Review of a minibinder against an archaeal SRPBCC family protein

The site on this archaeal SRPBCC family protein posed a mixed chemical problem: a binder had to cover aromatic and aliphatic side chains while accommodating the charged groups and exposed loop backbone around them. All structures and outcomes described here were computed, and none was measured in an experiment.

Target sequence: MPDNPDDSPRTGPIDAELLDRIAVHLTRSARFDEVHARPSYAPNAVVADYDLGYFPDGVTRAYLRIRWFETDDFSIHYSEQYQTENSWECRWDRHPNDHNTREHFHPPPDAPTPGDDADYPDEWQDVLATVLTRLDERIEAFWTE

Starting binder, 82 residues: MTFLYKEEELKTKESFVKALERIIGEVEEDIAENGGSAKEKKILWKLQSFAKNLKGMTDEDFQKDREFLSKFFKKLIKRLNQ

Predicted structure:
Amino acid sequence: MPDNPDDSPRTGPIDAELLDRIAVHLTRSARFDEVHARPSYAPNAVVADYDLGYFPDGVTRAYLRIRWFETDDFSIHYSEQYQTENSWECRWDRHPNDHNTREHFHPPPDAPTPGDDADYPDEWQDVLATVLTRLDERIEAFWTE
Amino acid sequence: MTFLYKEEELKTKESFVKALERIIGEVEEDIAENGGSAKEKKILWKLQSFAKNLKGMTDEDFQKDREFLSKFFKKLIKRLNQ
């Protein structure tokens, strides 16, 4: 599944300063075991790996990959990877594209294109809160059974 | 055996860690006395990992995530008591 389905010139360069602030913010969360700006020499994304203690045994990795551009466009990709090599993934997007409104969501389990039109808050902190709330609900569902 | 906690214990990092360590000890004793199922041993490991995570947090960061952490803890205890 492509992490970057619509890397048009209209998104512009990565907002590296914002990615650093996001990485610091996520490092403080109890949800993540590791948070890194990648690649280390010239970061273009923040990757936050969930602590697998919150997940069932079959999950071998669960992570967020966040890109944010100077145009205030973003792509926030969530992926759960399983021992069976299946994945469960979705993506929250704000960027120009041929199929959806600028703000859109590619739903689980396979984040298809086209996605669904969506609305997200203006501020990055509120966007992340929205994403984390949705993922908290996903994690809680594992433990309801 | 039924493992118990009070809602008040989950309000601060210090009290939450203390409750968690108490329950960990109770589970360890239950396993030693009665033999442990694979389920009990796995939940013990999750409780131990969780306690380590909480101890590494500042009080401020704990308060920001308290709702999430409390829900997770409650689910683990519910599973232990089943």
């Amino acid at each position: 599944m492509p992490d970057n389905p619509d890397d048009s010139p209209r998104t512009g360069p990565i907002d590296a300063e914002l990615l650093d602030r996001i990485a610091v913010h996520l490092t403080r969360s109890a949800r993540f075991d590791e948070v890194h700006a990648r690649p280390s020499y010239a970061p273009n994304a923040v990757v936050a790996d969930y602590d697998l203690g919150y997940f069932p045994d079959g999950v071998t990795r669960a992570y967020l990959r966040i890109r944010w551009f100077e145009t205030d466009d973003f792509s926030i990709h969530y992926s759960e990877q399983y021992q069976t090599e299946n994945s469960w993934e979705c993506r929250w997007d704000r960027h120009p594209n041929d199929h959806n409104t600028r703000e859109h969501f590619h739903p689980p389990p396979d984040a298809p294109t086209p996605g669904d039109d969506a609305d997200y808050p203006d501020e990055w902190q509120d966007v992340l809160a929205t994403v984390l709330t949705r993922l908290d609900e996903r994690i809680e569902a594992f433990w309801t059974e | 055996m039924t493992f118990l906690y009070k809602e008040e214990e989950l309000k601060t990092k210090e009290s939450f860690v203390k409750a968690l360590e108490r329950i960990i000890g109770e589970v360890e004793e239950d396993i030693a006395e009665n033999g442990g199922s694979a389920k009990e041993k796995k939940i013990l490991w999750k409780l131990q990992s969780f306690a380590k995570n909480l101890k590494g947090m500042t009080d401020e960061d704990f308060q920001k995530d308290r709702e999430f952490l409390s829900k997770f803890f409650k689910k683990l205890i519910k599973r232990l008591n089943q």

The binder engaged mainly through helices 3 and 4. Its Phe68 and Phe72 lay against a patch that included target Tyr54, Ile139 and Trp143, while polar side chains reached the target segments around Ala30 and Asp57. Each variant was made from and compared with the baseline, the best design up to that point.

1. Asp61 to Glu, applied to the starting binder, yielded a far looser predicted binder. The aspartate, in helix 4, had rested against target Arg28. With glutamate, the binder could not be placed reliably, leaving no new contacts to interpret. Since the charge was unchanged, the longer side chain may have fitted poorly. Asp61 was kept.

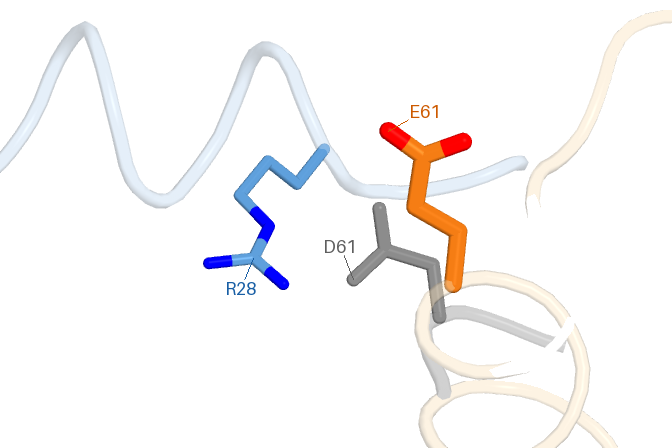
Binder Asp61 to Glu beside target Arg28, with the old side chain in gray, the new one in orange and target residues in blue. Only one of the repeated predictions is pictured each time, with dashes for its possible hydrogen bonds; the text goes by what most predictions agree on, which may be fewer bonds.

2. The Lys75 to Gln variant was predicted to bind about the same as the baseline. Glutamine preserved this helix 4 position's contact with target Trp143 and also touched Thr144, while binder Lys71 lost its salt bridge to target Glu140. These changes apparently balanced or mattered little, and Lys75 stayed.

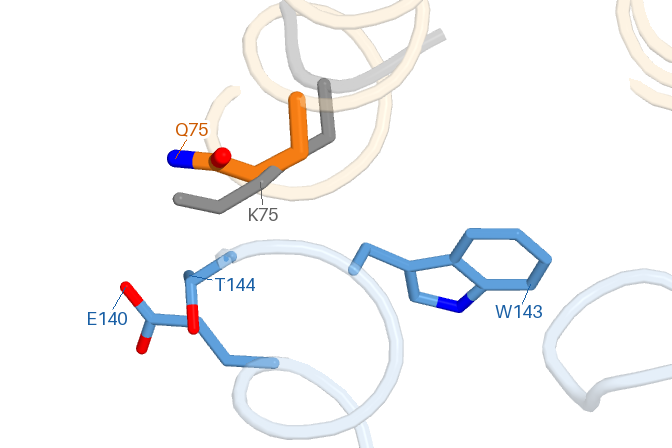
Binder Lys75 to Gln, with target Glu140, Trp143 and Thr144.

3. In silico, the Lys42 to Ser variant's affinity improved greatly over the baseline. The helix 3 lysine had formed a salt bridge with target Asp57. Serine hydrogen-bonded to that carboxylate instead, and binder Lys46 took up the salt bridge. Binder Lys75 and Arg79 gained hydrogen bonds to target Thr144 and the Phe142 backbone, respectively, although Lys71 lost its bridge to target Glu140. The smaller residue may have relieved competition between neighboring lysines. This variant became the baseline.

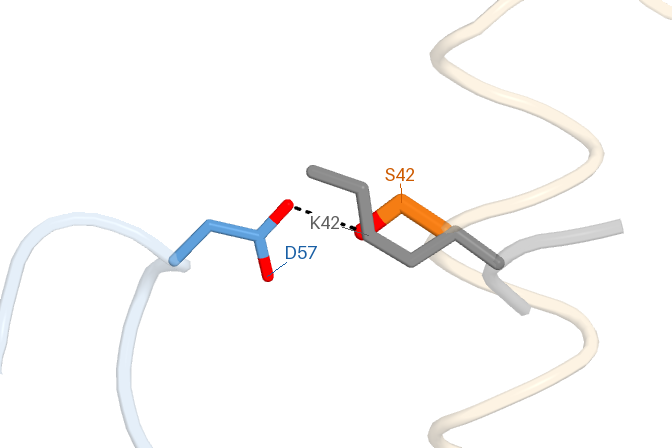
Binder Lys42 to Ser, with target Asp57.

4. Asp65 to His yielded a much looser binder in the prediction. From helix 4, the aspartate had touched target Ala30, hydrogen-bonded to its backbone and paired with Arg31. The variant gave no dependable bound structure, but a bulkier, mostly neutral ring would plausibly be a poor substitute for a carboxylate beside arginine. Asp65 was retained.

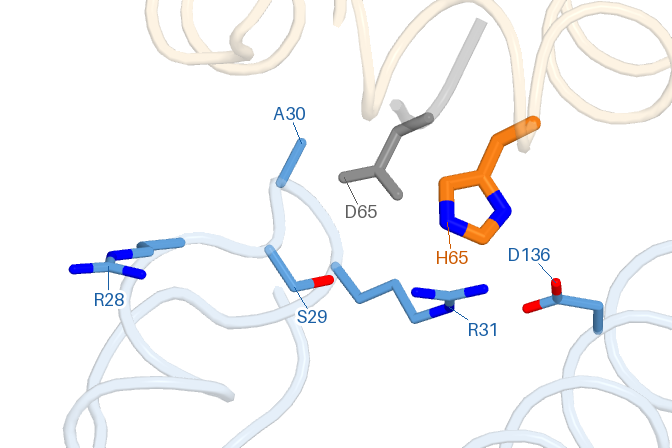
Binder Asp65 to His, with target Arg28, Ser29, Ala30, Arg31 and Asp136.

5. As for Phe72 to Tyr, modelled binding was about the same. The helix 4 ring still lay against target Tyr54 and Trp143, and tyrosine added a hydrogen bond to the Gly53 backbone. Binder Lys71 regained its bridge to target Glu140, but binder Ser42 and Lys46 lost their bonds to target Asp57, and Lys46 also lost its bond to the target Phe55 backbone. Gains and losses may have cancelled, and Phe72 remained.

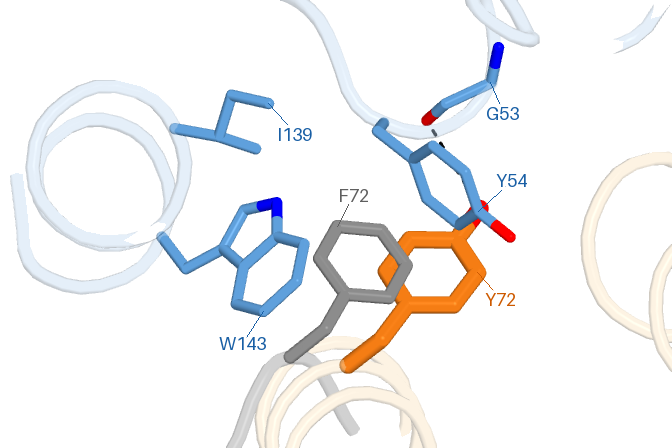
Binder Phe72 to Tyr, with target Gly53, Tyr54, Ile139 and Trp143.

6. The Asn53 to Met variant's computed affinity declined sharply relative to the baseline. The helix 3 asparagine had hydrogen-bonded to target Tyr54 and the Ala30 backbone. Methionine only grazed those residues and Asp51, and binder Phe50 lost contact with target Tyr54. A nonpolar chain apparently could not stand in for the amide, so Asn53 was kept.

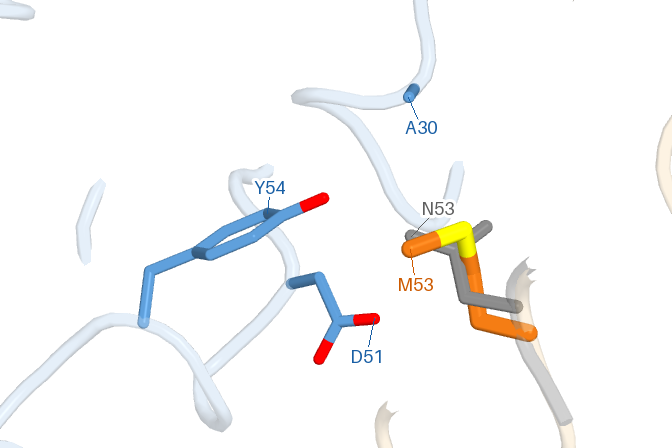
Binder Asn53 to Met, with target Ala30, Asp51 and Tyr54.

7. Asp61 to Trp produced a far weaker predicted binder. In this baseline, the aspartate both touched target Arg28 and formed a salt bridge with it. Tryptophan removed the charge and added bulk, and the binding arrangement became uncertain. Taken with the glutamate result, this suggested a need for a short side chain, probably an acidic one. The replacement was dropped.

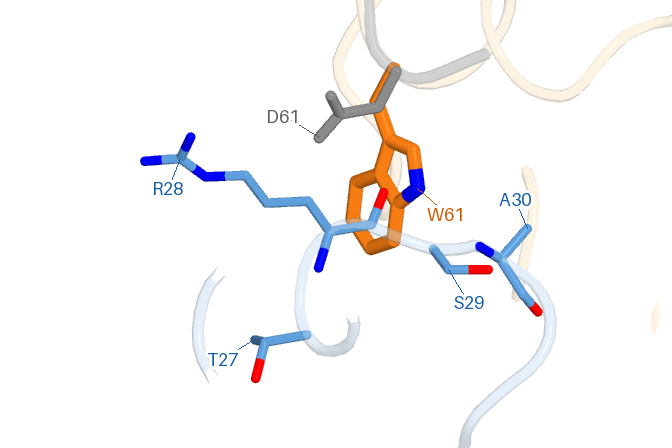
Binder Asp61 to Trp, with target Thr27, Arg28, Ser29 and Ala30.

8. The Asn53 to Ala variant was predicted to bind far worse. Alanine gave up the hydrogen bonds to target Ala30 and Tyr54 without forming any lasting contact, and binder Asp65 stopped packing against Ala30. With both small and large nonpolar residues faring badly, lost polar bonding was a likelier explanation than crowding. Asn53 again stayed.

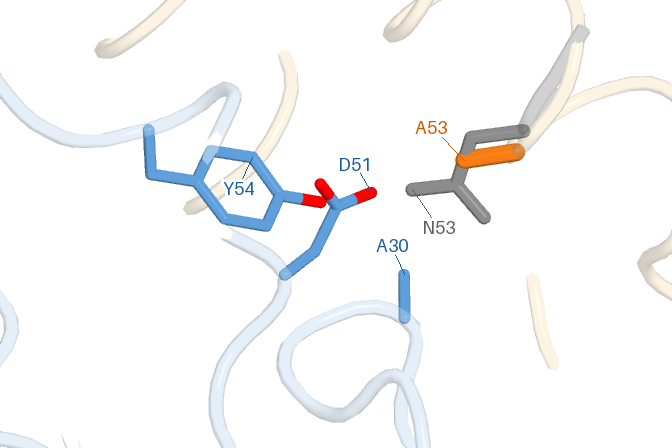
Binder Asn53 to Ala, with target Ala30, Asp51 and Tyr54.

9. In silico, the Gly56 to Arg variant's affinity improved over the baseline. Neither residue at this helix 3 position contacted the target consistently in this comparison, so direct contacts did not explain the gain. Binder Asn53 exchanged its hydrogen bond to the target Ala30 backbone for one to Asp51, and binder Lys46 settled against target Gly53. Replacing a flexible glycine may have steadied the helix. Arg56 was carried forward.

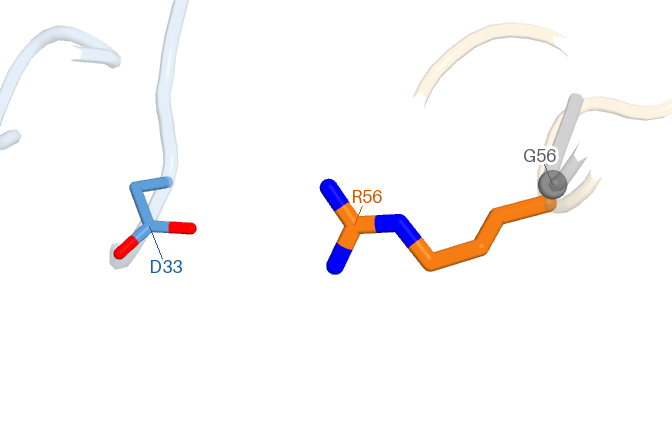
Binder Gly56 to Arg, with target Asp33.

10. Met57 to Ile, applied to that new baseline, yielded a tighter predicted binder. Both residues sat against target Ala30 from the loop between helices 3 and 4. Binder Asn53 gained packing against target Ala30 and Asp51, whereas binder Asp65 lost its bond to the Ala30 backbone and binder Lys75 lost a salt bridge to target Glu140. The branched, less flexible side chain may have seated the loop better. Ile57 joined the baseline.

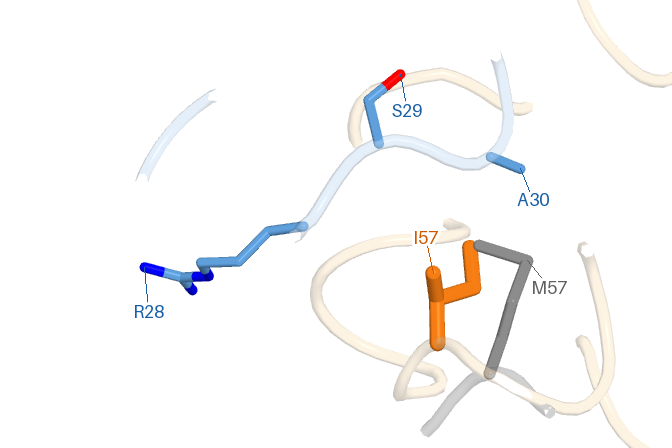
Binder Met57 to Ile, with target Arg28, Ser29 and Ala30.

11. With Lys46 to His, the variant was expected to bind worse. Histidine preserved packing from helix 3 against target Gly53 and Trp143, and bonded to the Gly53 backbone. However, it lacked lysine's hydrogen bond to the target Phe55 backbone and its salt bridge to Asp57, suggesting that reach and positive charge mattered. Lys46 was retained.

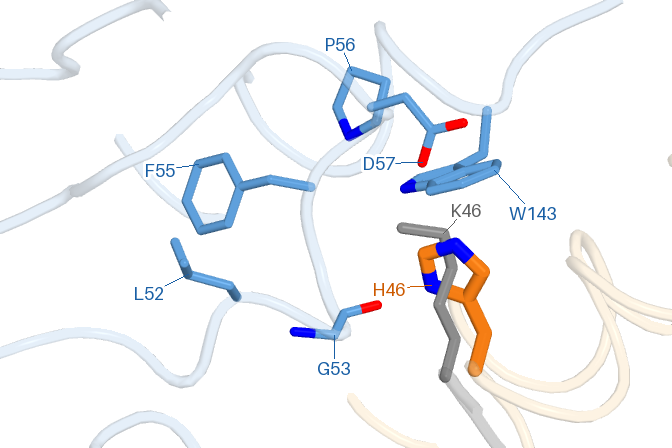
Binder Lys46 to His, with target Leu52, Gly53, Phe55, Pro56, Asp57 and Trp143.

12. The Thr2 to Val variant's computed affinity was on par with the baseline. This loop position near the binder's amino terminus held no persistent target contact with either residue, which probably explained why exchanging a hydroxyl for a methyl mattered little. Thr2 stayed.

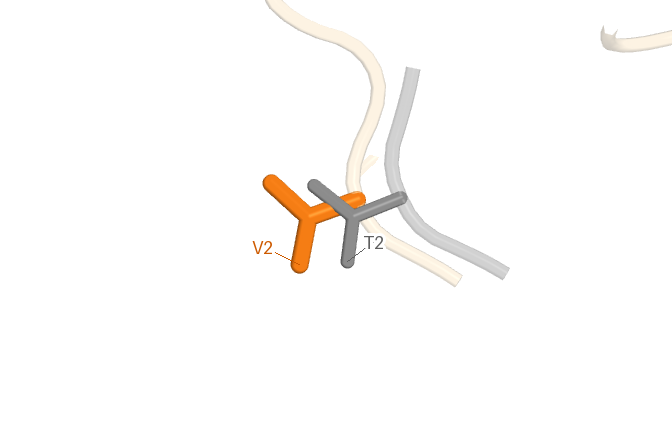
Binder Thr2 to Val, with no target residue near enough to be drawn.

13. Lys75 to Asn yielded a binder predicted to be equivalent to the baseline. The shorter, neutral side chain still leaned on target Trp143 but lost the hydrogen bond to Thr144. As with glutamine earlier, the positive charge appeared dispensable here. The baseline was unchanged.

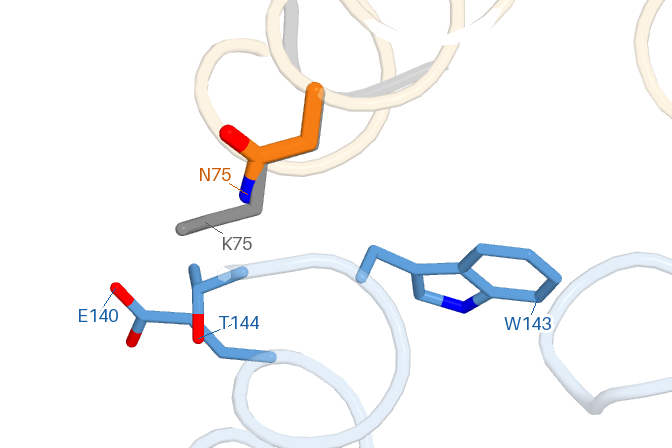
Binder Lys75 to Asn, with target Glu140, Trp143 and Thr144.

14. For Lys71 to Arg, modelled binding came out about the same. The helix 4 lysine had only brushed target Glu140, whereas arginine lay against it and formed a salt bridge. Binder Lys75 also gained contact with that glutamate. The new ion pair may have done little more than repay the cost of displacing water, and Lys71 was kept.

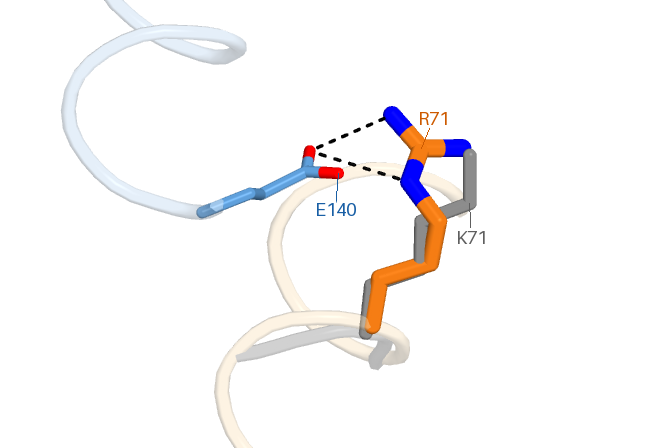
Binder Lys71 to Arg, with target Glu140.

15. In silico, the Lys46 to Arg variant's affinity matched the baseline. Arginine maintained the packing against target Gly53 and Trp143, the Phe55 backbone bond and the Asp57 salt bridge. It added a bond to the Gly53 backbone, while binder Ser42 lost its bond to Asp57. Set beside histidine, this supported a preference for a long cation. Lys46 remained.

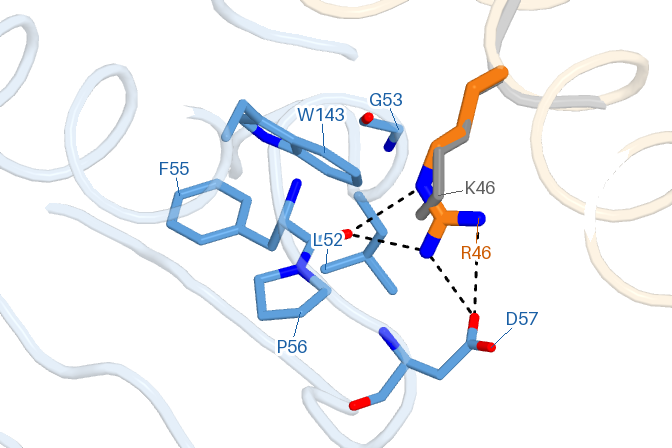
Binder Lys46 to Arg, with target Leu52, Gly53, Phe55, Pro56, Asp57 and Trp143.

16. Phe72 to Ile yielded a looser predicted binder. Isoleucine still touched target Tyr54 but met Ile139 and Glu140 in place of Trp143, and binder Phe68 lost contact with Tyr54. New polar contacts, from binder Asp65 to target Ser29 and binder Lys71 to target Glu140, did not compensate. Since tyrosine had been tolerated, an aromatic ring seemed better suited to spanning Tyr54 and Trp143. Phe72 was retained.

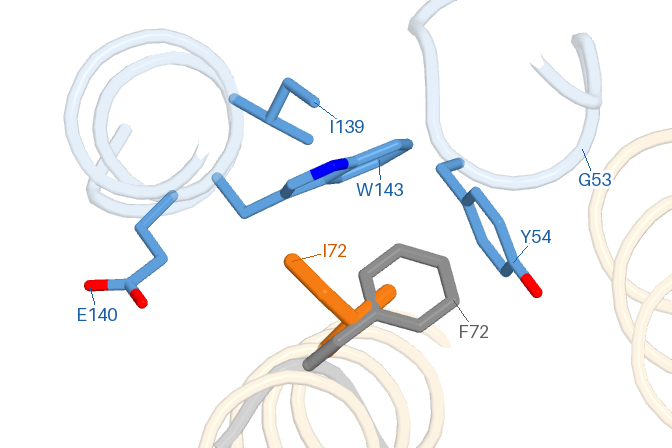
Binder Phe72 to Ile, with target Gly53, Tyr54, Ile139, Glu140 and Trp143.

The best design was variant 10, which combined Lys42 to Ser, Gly56 to Arg and Met57 to Ile. It was predicted to bind far better than the start, and its interface was modelled with confidence. In the final structure, binder Arg56 hydrogen-bonded to the backbone of target Thr27, Ser29 and Phe32. Those contacts had not been steady when arginine was introduced, so their contribution remained uncertain.

Final sequence: MTFLYKEEELKTKESFVKALERIIGEVEEDIAENGGSAKEKSILWKLQSFAKNLKRITDEDFQKDREFLSKFFKKLIKRLNQ

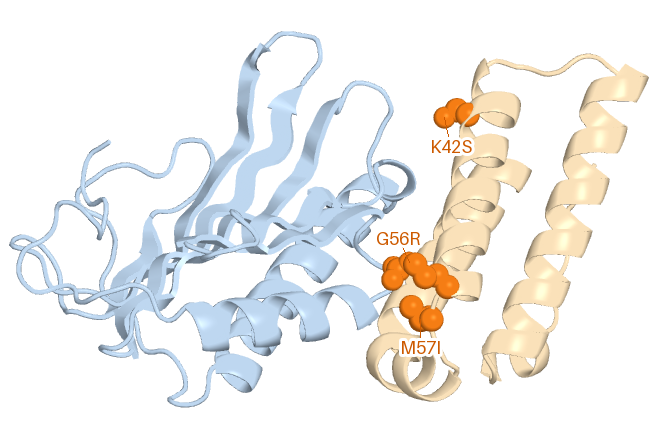
The whole final complex, with the target in pale blue, the binder in pale orange and the side chains that differ from the start as orange spheres.

At the target's Tyr54 and Trp143 patch, the predictions favored an aromatic ring at binder position 72 over isoleucine. Binder Phe50, Phe68, Leu76 and Arg79 also covered this patch but were never varied. Toward target Asp57, the favored arrangement was a small polar serine at 42 with a long cation, lysine or arginine, at 46. Around target Arg28, Ala30 and Arg31, it was aspartate at 61 and 65, a hydrogen-bonding asparagine at 53, arginine over glycine at 56, and isoleucine over methionine at 57.

Binder positions 2, 71 and 75 tolerated the replacements tried without predicted benefit, even when a salt bridge was added. The predictions argued against histidine at 46 and, most strongly, against lysine at 42, nonpolar residues at 53, and larger side chains in place of the aspartates at 61 and 65.